# Interface mutations in a minibinder against an ErfK/YbiS/YcfS/YnhG family protein

The binder covers a helix, an adjoining group of strands and nearby loops on its target, an ErfK/YbiS/YcfS/YnhG family protein from Cyanophyceae. This surface mixes acidic, neutral polar and hydrophobic side chains.

Target sequence: MLSSRVWANTNTTLENMIVQKMDNLKHSDQNWIEIDLSDQHLFAWKGTNQIFTAIISSGKATTPTHPGIYTIQRKYPHDRMRGVDYDLADVPNVLYFDRGYALHGSYWHNNFGTPVSHGCINLPVNNAQWLFDWTTVGTVVIIHQ

Starting binder, 63 residues: MSYARRRIKARREFRRENRGLKSEIFNRLKKDPKSGLTLQEIKQAAMAEYFKEKEAFLKKKGL

The two are predicted to dock like this:
Amino acid sequence: MLSSRVWANTNTTLENMIVQKMDNLKHSDQNWIEIDLSDQHLFAWKGTNQIFTAIISSGKATTPTHPGIYTIQRKYPHDRMRGVDYDLADVPNVLYFDRGYALHGSYWHNNFGTPVSHGCINLPVNNAQWLFDWTTVGTVVIIHQ
Amino acid sequence: MSYARRRIKARREFRRENRGLKSEIFNRLKKDPKSGLTLQEIKQAAMAEYFKEKEAFLKKKGL
């Protein structure tokens, strides 16, 4: 089928690295996080075992969440998150994976399943709590379309 | 083709073959008088049912 060949022919170096990394992670004992941007779903894995899933909200088209291979760098039970046009107090369960970008709980909107954020991965607060408790610094985060 | 690539490809196929399924499930759940759910809870339930259908589709493909 054309879409299959287009996928193979238009695969970027990044897309190939993501696929290889996920295959390697599934052959390991590691805890890792997968984010499917197209479906707005998060999966928590231990090797091949699906431990948890959650609906998420990623970045909107003008402030997209970027596919890639990341690791959790820092964890905060609560953090203030600010940008040019937002200032959010007491953001719960913050897991930074790339500079100022994080997975976190979001108490301020009801649009999980729709990309509405400024680039972070928003989770329902209870799901964010579970993920926070399960995740350690160094946990791999795979983000892909 | 590697396992991860086959799984990504199958997810894309499911999305293409099932456009509108999330909305159909949402509308069905919204009309259920016994639900008692808020609109957010209905959306989350619809996404969960959609995800369950996707995983069944993948499982049929050995993925």

Binder helix 1 lies against V19 and M22 of the target helix and reaches the target's acidic cluster of E34, D36 and D39. Helix 2 covers target H41 and I55 and the loop from N110 to T114. All structures and outcomes here come from computational prediction of the interface, not from measurement. Each trial mutates the best design so far, called the template, and is compared with it.

## 1. I8R/R15D/F51H

I8R/R15D/F51H ranks far lower than the starting design, which remains the template. In helix 1, binder I8 originally rests on target M22 and R15 forms salt bridges with target D36 and D39, while F51 in helix 2 lies against target H41. The variant cannot be placed reliably, so its contacts are unknown. An aspartate facing the acidic cluster is a plausible cause, but the mutations are not tested separately.

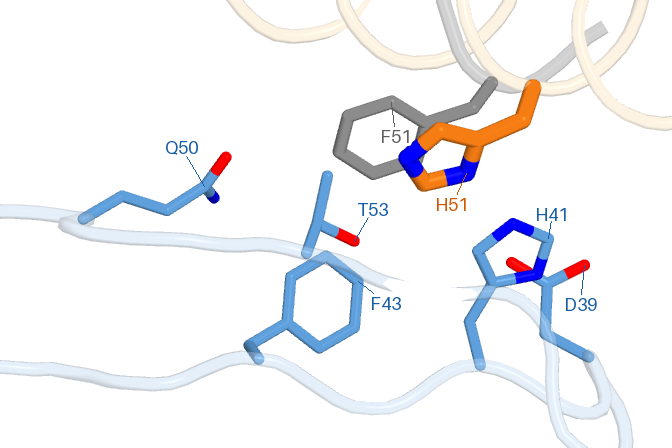
F51H beside target D39, H41 and F43, with the old side chain in gray, the new one in orange and target residues in blue. Here and below, any dashes link polar atoms that lie close in one sampled model; the text goes by what most predictions agree on, which may be fewer bonds.

## 2. R5L/K54H

With R5L/K54H, computed binding goes down, and the pair is dropped. Leucine in helix 1 keeps the contact with target V19 but cannot make arginine's hydrogen bond to target N16. In helix 2, a salt bridge to target D39 gives way to a glancing contact from the shorter, mostly neutral histidine. Either loss could contribute.

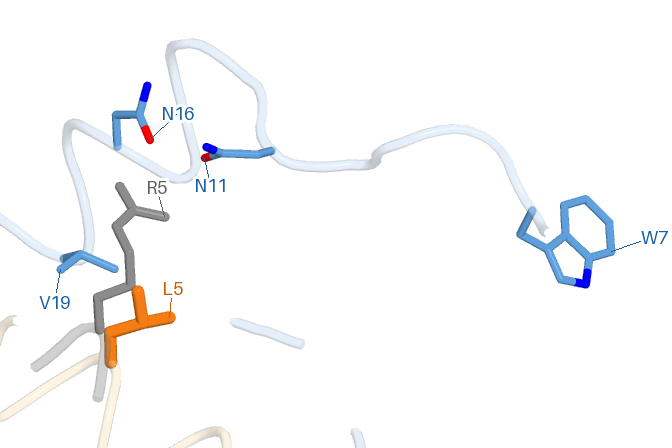
R5L with target W7, N11, N16 and V19.

## 3. Q40S

Q40S comes out ahead in the prediction and enters the template. The helix 2 glutamine only rests against target N110, whereas serine also hydrogen bonds to that residue's backbone. A short hydroxyl side chain may suit this close approach to the loop. Binder R11 also gains a hydrogen bond to target H144.

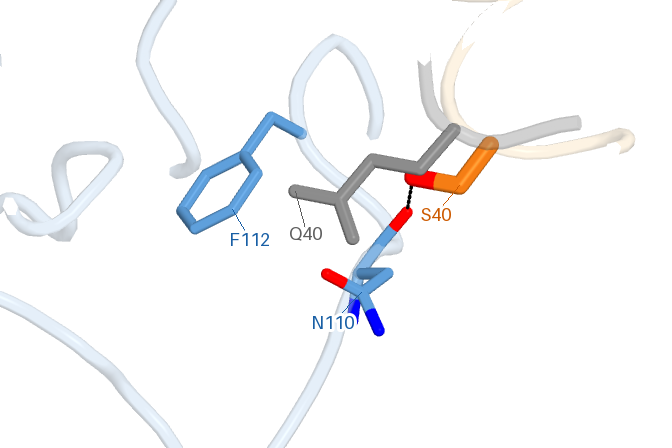
Q40S beside target N110 and F112.

## 4. I8L/F51L

I8L/F51L is predicted to improve binding, and both mutations are carried forward. Binder position 8 moves its contact from target M22 to E15. L51 keeps the phenylalanine's contacts with target H41 and I55 and adds D39. Elsewhere, binder R5 meets target E15, binder Q44 engages target F112 and the N110 backbone, and binder R7 no longer sits near the like charge of target K26. The new hydrophobic shapes may seat the helices better, though neither mutation can be credited alone.

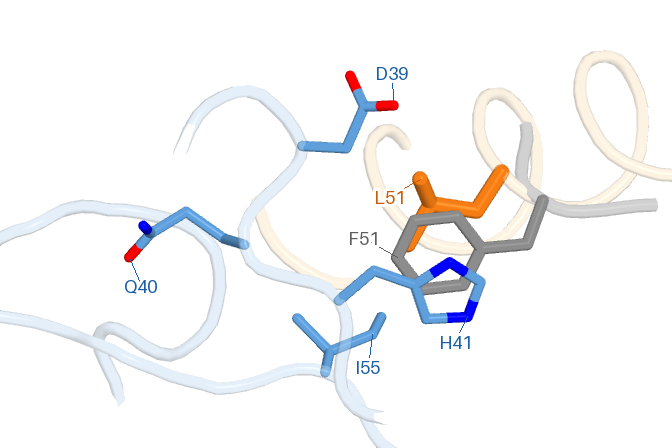
F51L among target D39, Q40, H41 and I55.

## 5. R11A/M47R/E55G

R11A/M47R/E55G scores above the template and replaces it. Alanine in helix 1 gives up salt bridges to target E34 and D36 and the hydrogen bond to H144. In helix 2, R47 keeps methionine's contact with target G113 but not I55, and G55 loses glutamate's contacts with target H41 and F43.

These losses do not explain the gain. However, binder R7, one turn from position 11, now pairs with target E34 and lies against F43, and the backbone of binder Y3 bonds to target D23. Removing one arginine may let another take over its site, but no variant isolates this effect.

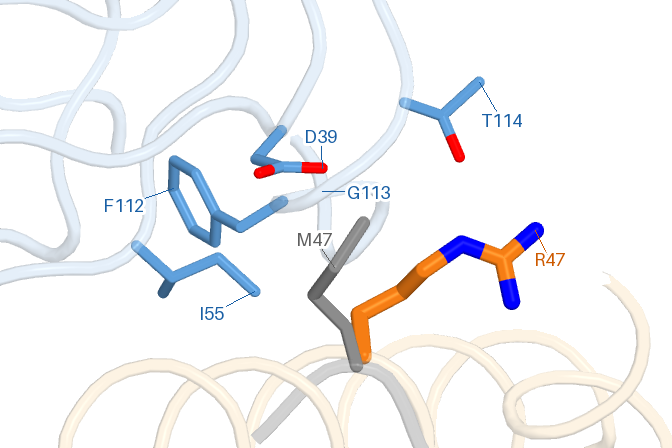
M47R with target I55, F112, G113 and T114.

## 6. A4E/E41S

A4E/E41S comes out behind in the prediction and is not kept. Binder A4, early in helix 1, fits against target V19 and M22 and bonds to D23 through its backbone. Glutamate gains a salt bridge to target K26, but leaves V19 and brings its charge close to D23. In helix 2, S41 loses only a marginal contact with target N110. The binder shifts, and its Y3 loses contacts with target D23 and K26, suggesting that position 4 accommodates a larger, acidic residue poorly.

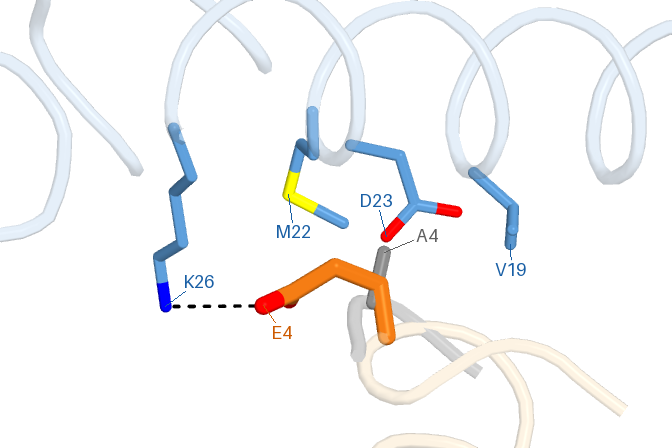
A4E beside target V19, M22, D23 and K26.

## 7. L8N

Computed binding goes down sharply with L8N, so leucine stays. In the current template this helix 1 residue rests on target H144, whereas the variant has no dependable bound position. Asparagine is similar in size but polar, which points to a need for hydrophobic character. The loss of a reliable pose in trial 1, which includes I8R, is consistent with this.

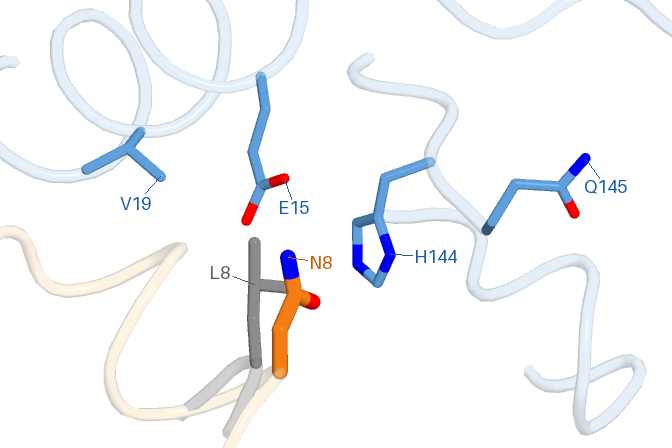
L8N, with the variant laid onto the earlier design's pose, near target E15, V19, H144 and Q145.

## 8. Q44Y

Q44Y ranks about level with the template, which is retained. Glutamine in helix 2 touches target N110 and F112 and hydrogen bonds to the F112 backbone. Tyrosine instead lies against target I55 and F112. Binder K43 and R47 gain hydrogen bonds to the target loop, while binder Y3, R7 and K54 lose contacts, so the changes may offset one another.

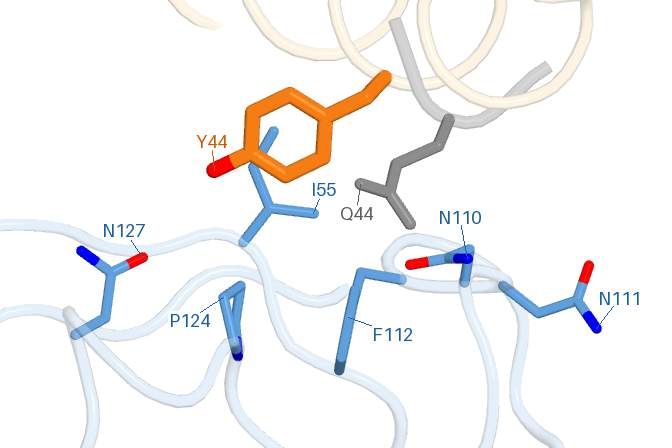
Q44Y with target I55, N110, N111 and F112.

## 9. L51Q

L51Q leaves computed binding essentially unchanged and is not adopted. Leucine in helix 2 contacts target D39, H41 and I55. Glutamine keeps H41, exchanges I55 for F43 and hydrogen bonds to D39, while some contacts elsewhere rearrange. This partly polar patch appears to accept either an aliphatic side chain or an amide.

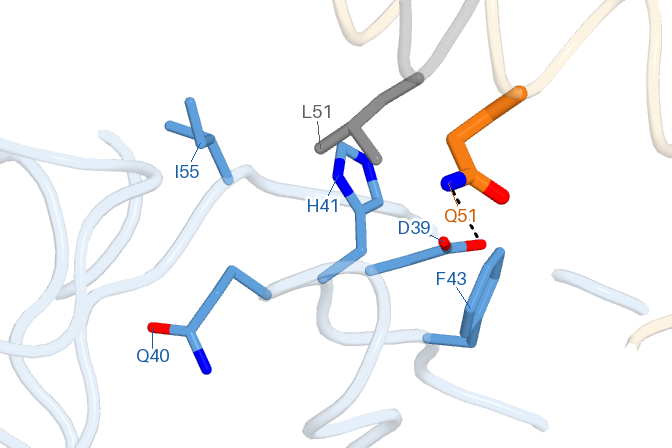
L51Q among target D39, H41, F43 and I55.

## 10. R7H/Q44L

R7H/Q44L scores far below the template and is discarded. In helix 1, binder R7 pairs with target E34 and lies against the aromatic F43 and W45, but histidine makes no lasting contact. In helix 2, L44 touches target I55 in place of N110 and F112. Because tyrosine is tolerated at position 44, the loss of R7 is the likelier cause. Tyrosine keeps the F112 contact and leucine does not, however, so both mutations may matter.

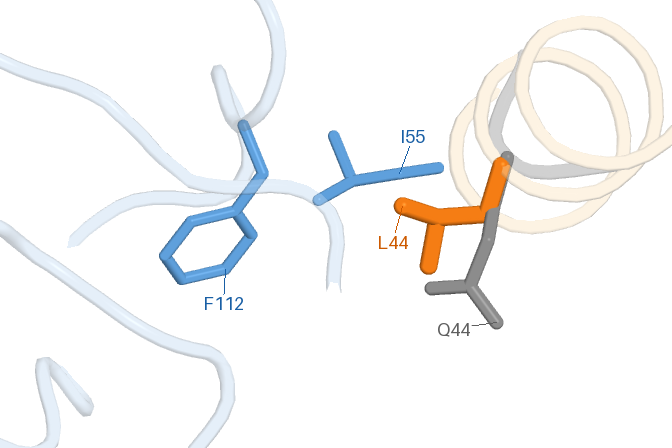
Q44L, with the old binder laid onto the new pose, beside target I55 and F112.

## 11. K54R

K54R is predicted to impair binding severely, and lysine is retained. Both side chains form salt bridges from helix 2 to target D36 and D39, but only lysine also nestles against D39 and hydrogen bonds to target H41. Binder R7 loses target F43, and binder Q44 loses contacts with the target loop. The bulkier guanidinium group may disturb the wider fit despite preserving the charge.

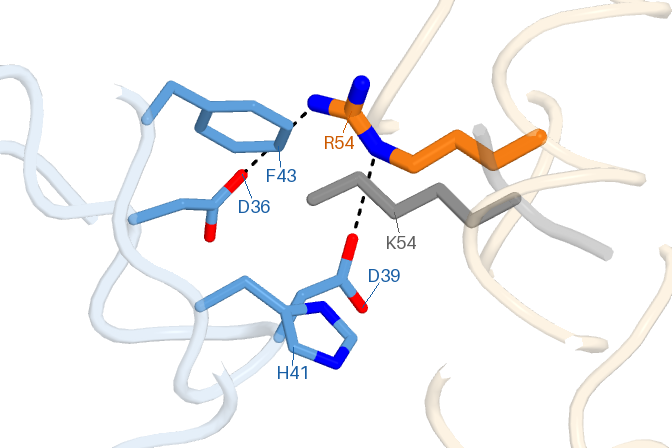
K54R with target D36, D39, H41 and F43.

## 12. R5E

R5E scores about the same as the template, which keeps its arginine. Glutamate loses the hydrogen bond from helix 1 to target N16 but still rests on target V19. Tolerance of this reversal suggests that neither the positive charge nor that bond contributes much.

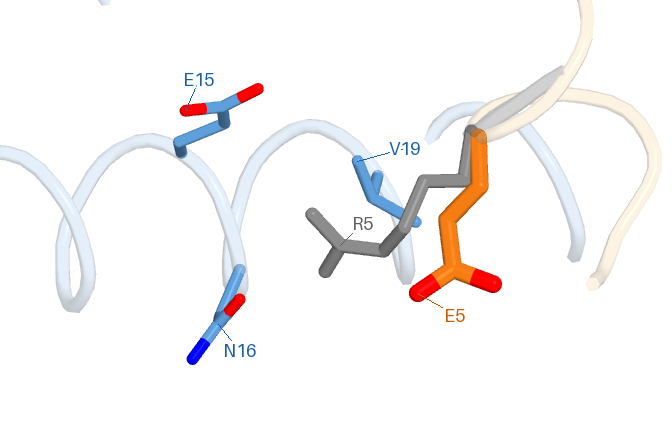
R5E beside target E15, N16 and V19.

## 13. K54E

The K54E variant ranks lower and is set aside. Lysine's salt bridges to target D36 and D39 and its bond to H41 disappear, and helix 2 now presents a negative charge near D39. Repulsion is a reasonable explanation, although the contacts do not show why this reversal costs less than arginine does.

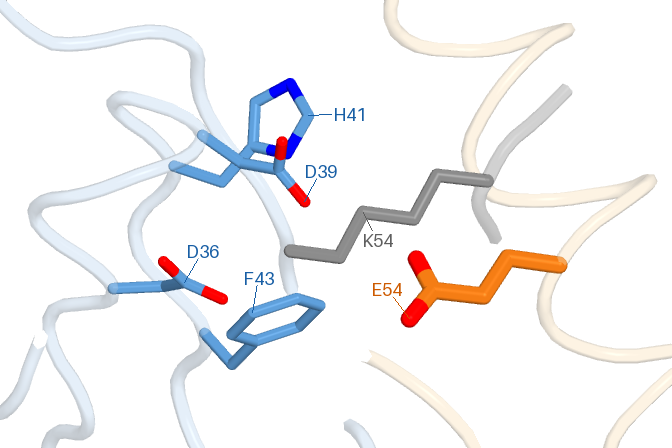
K54E with target D36, D39, H41 and F43.

## 14. Y50F

Y50F comes out roughly even in the prediction, leaving the template as it is. Either ring at this helix 2 position only grazes target D39, so the tyrosine hydroxyl appears to add little to the interface.

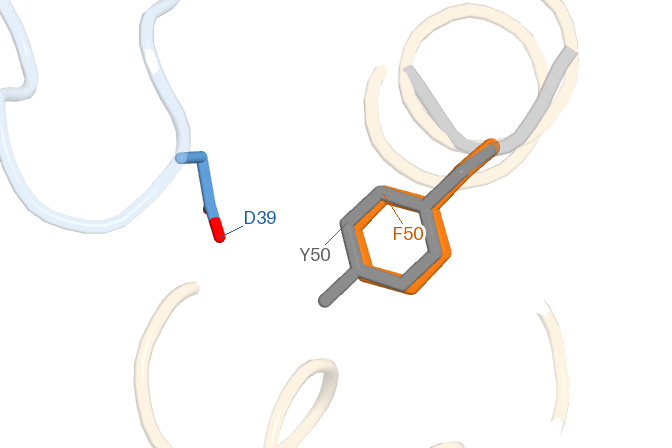
Y50F near target D39.

## 15. R5F

With R5F, the design scores below the template and is not kept. Phenylalanine loses the hydrogen bond to target N16 and makes only marginal contact with V19. Since glutamate also lacks that bond without penalty, the likelier problem is that a rigid ring on helix 1 fits poorly against target V19.

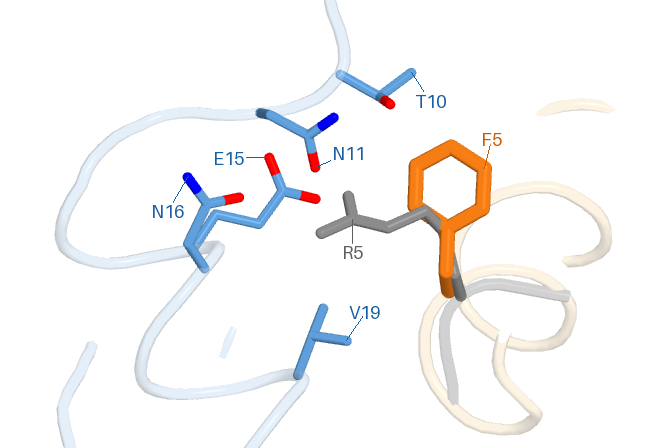
R5F with target E15, N16 and V19.

## 16. R5V

R5V ranks on a par with the template, so arginine remains. Valine cannot bond to target N16 but preserves the helix 1 contact with target V19, again suggesting that this packing is what matters. Leucine preserves it too, which makes K54H the more probable source of the decline in trial 2.

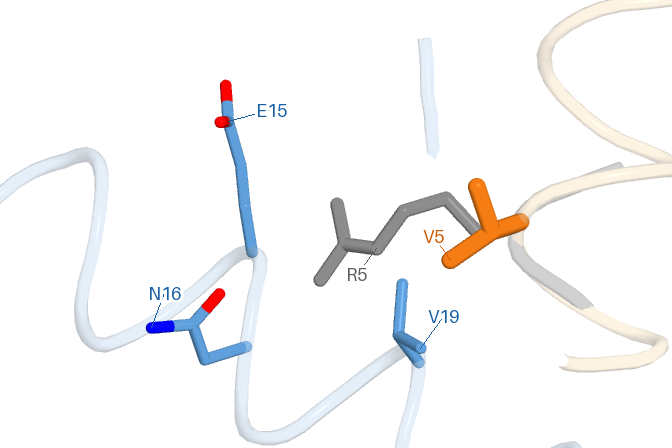
R5V beside target E15, N16 and V19.

## The final design and what the target favors

The best design is the template established in trial 5. It carries I8L/R11A/Q40S/M47R/F51L/E55G, ranks far higher than the starting design and has a confidently predicted interface.

Final sequence: MSYARRRLKAAREFRRENRGLKSEIFNRLKKDPKSGLTLSEIKQAARAEYLKEKGAFLKKKGL

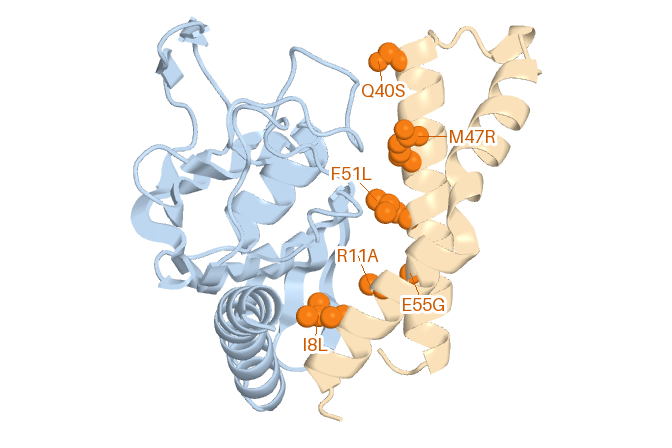
The whole final complex, with the target in pale blue, the binder in pale orange and the side chains that differ from the start as orange spheres.

The predictions favor well-placed positive charges over the target's acidic cluster. Binder R7 pairs with target E34 while lying against F43 and W45, and binder R15 and K54 both engage target D36 and D39. The evidence is most direct at position 54, where lysine is preferred to both arginine and glutamate. Support for R7 and R15 comes from their contacts and from combined mutations.

Along helix 1, the predictions favor a small residue such as alanine at position 4, a side chain at 5 that fits against target V19, and a hydrophobic residue such as leucine at 8. On helix 2, they favor serine at 40, which bonds to the backbone of target N110. There is more latitude at 44 (glutamine or tyrosine, both touching target F112), at 51 (leucine or glutamine, both touching target H41) and at 50 (tyrosine or phenylalanine).

The predictions disfavor phenylalanine at binder position 5, asparagine at 8 and acidic residues facing target D36 and D39. Less certainly, they also disfavor glutamate at 4 and histidine at 7. At the acidic cluster, a side chain appears to need a suitable shape as well as a complementary charge.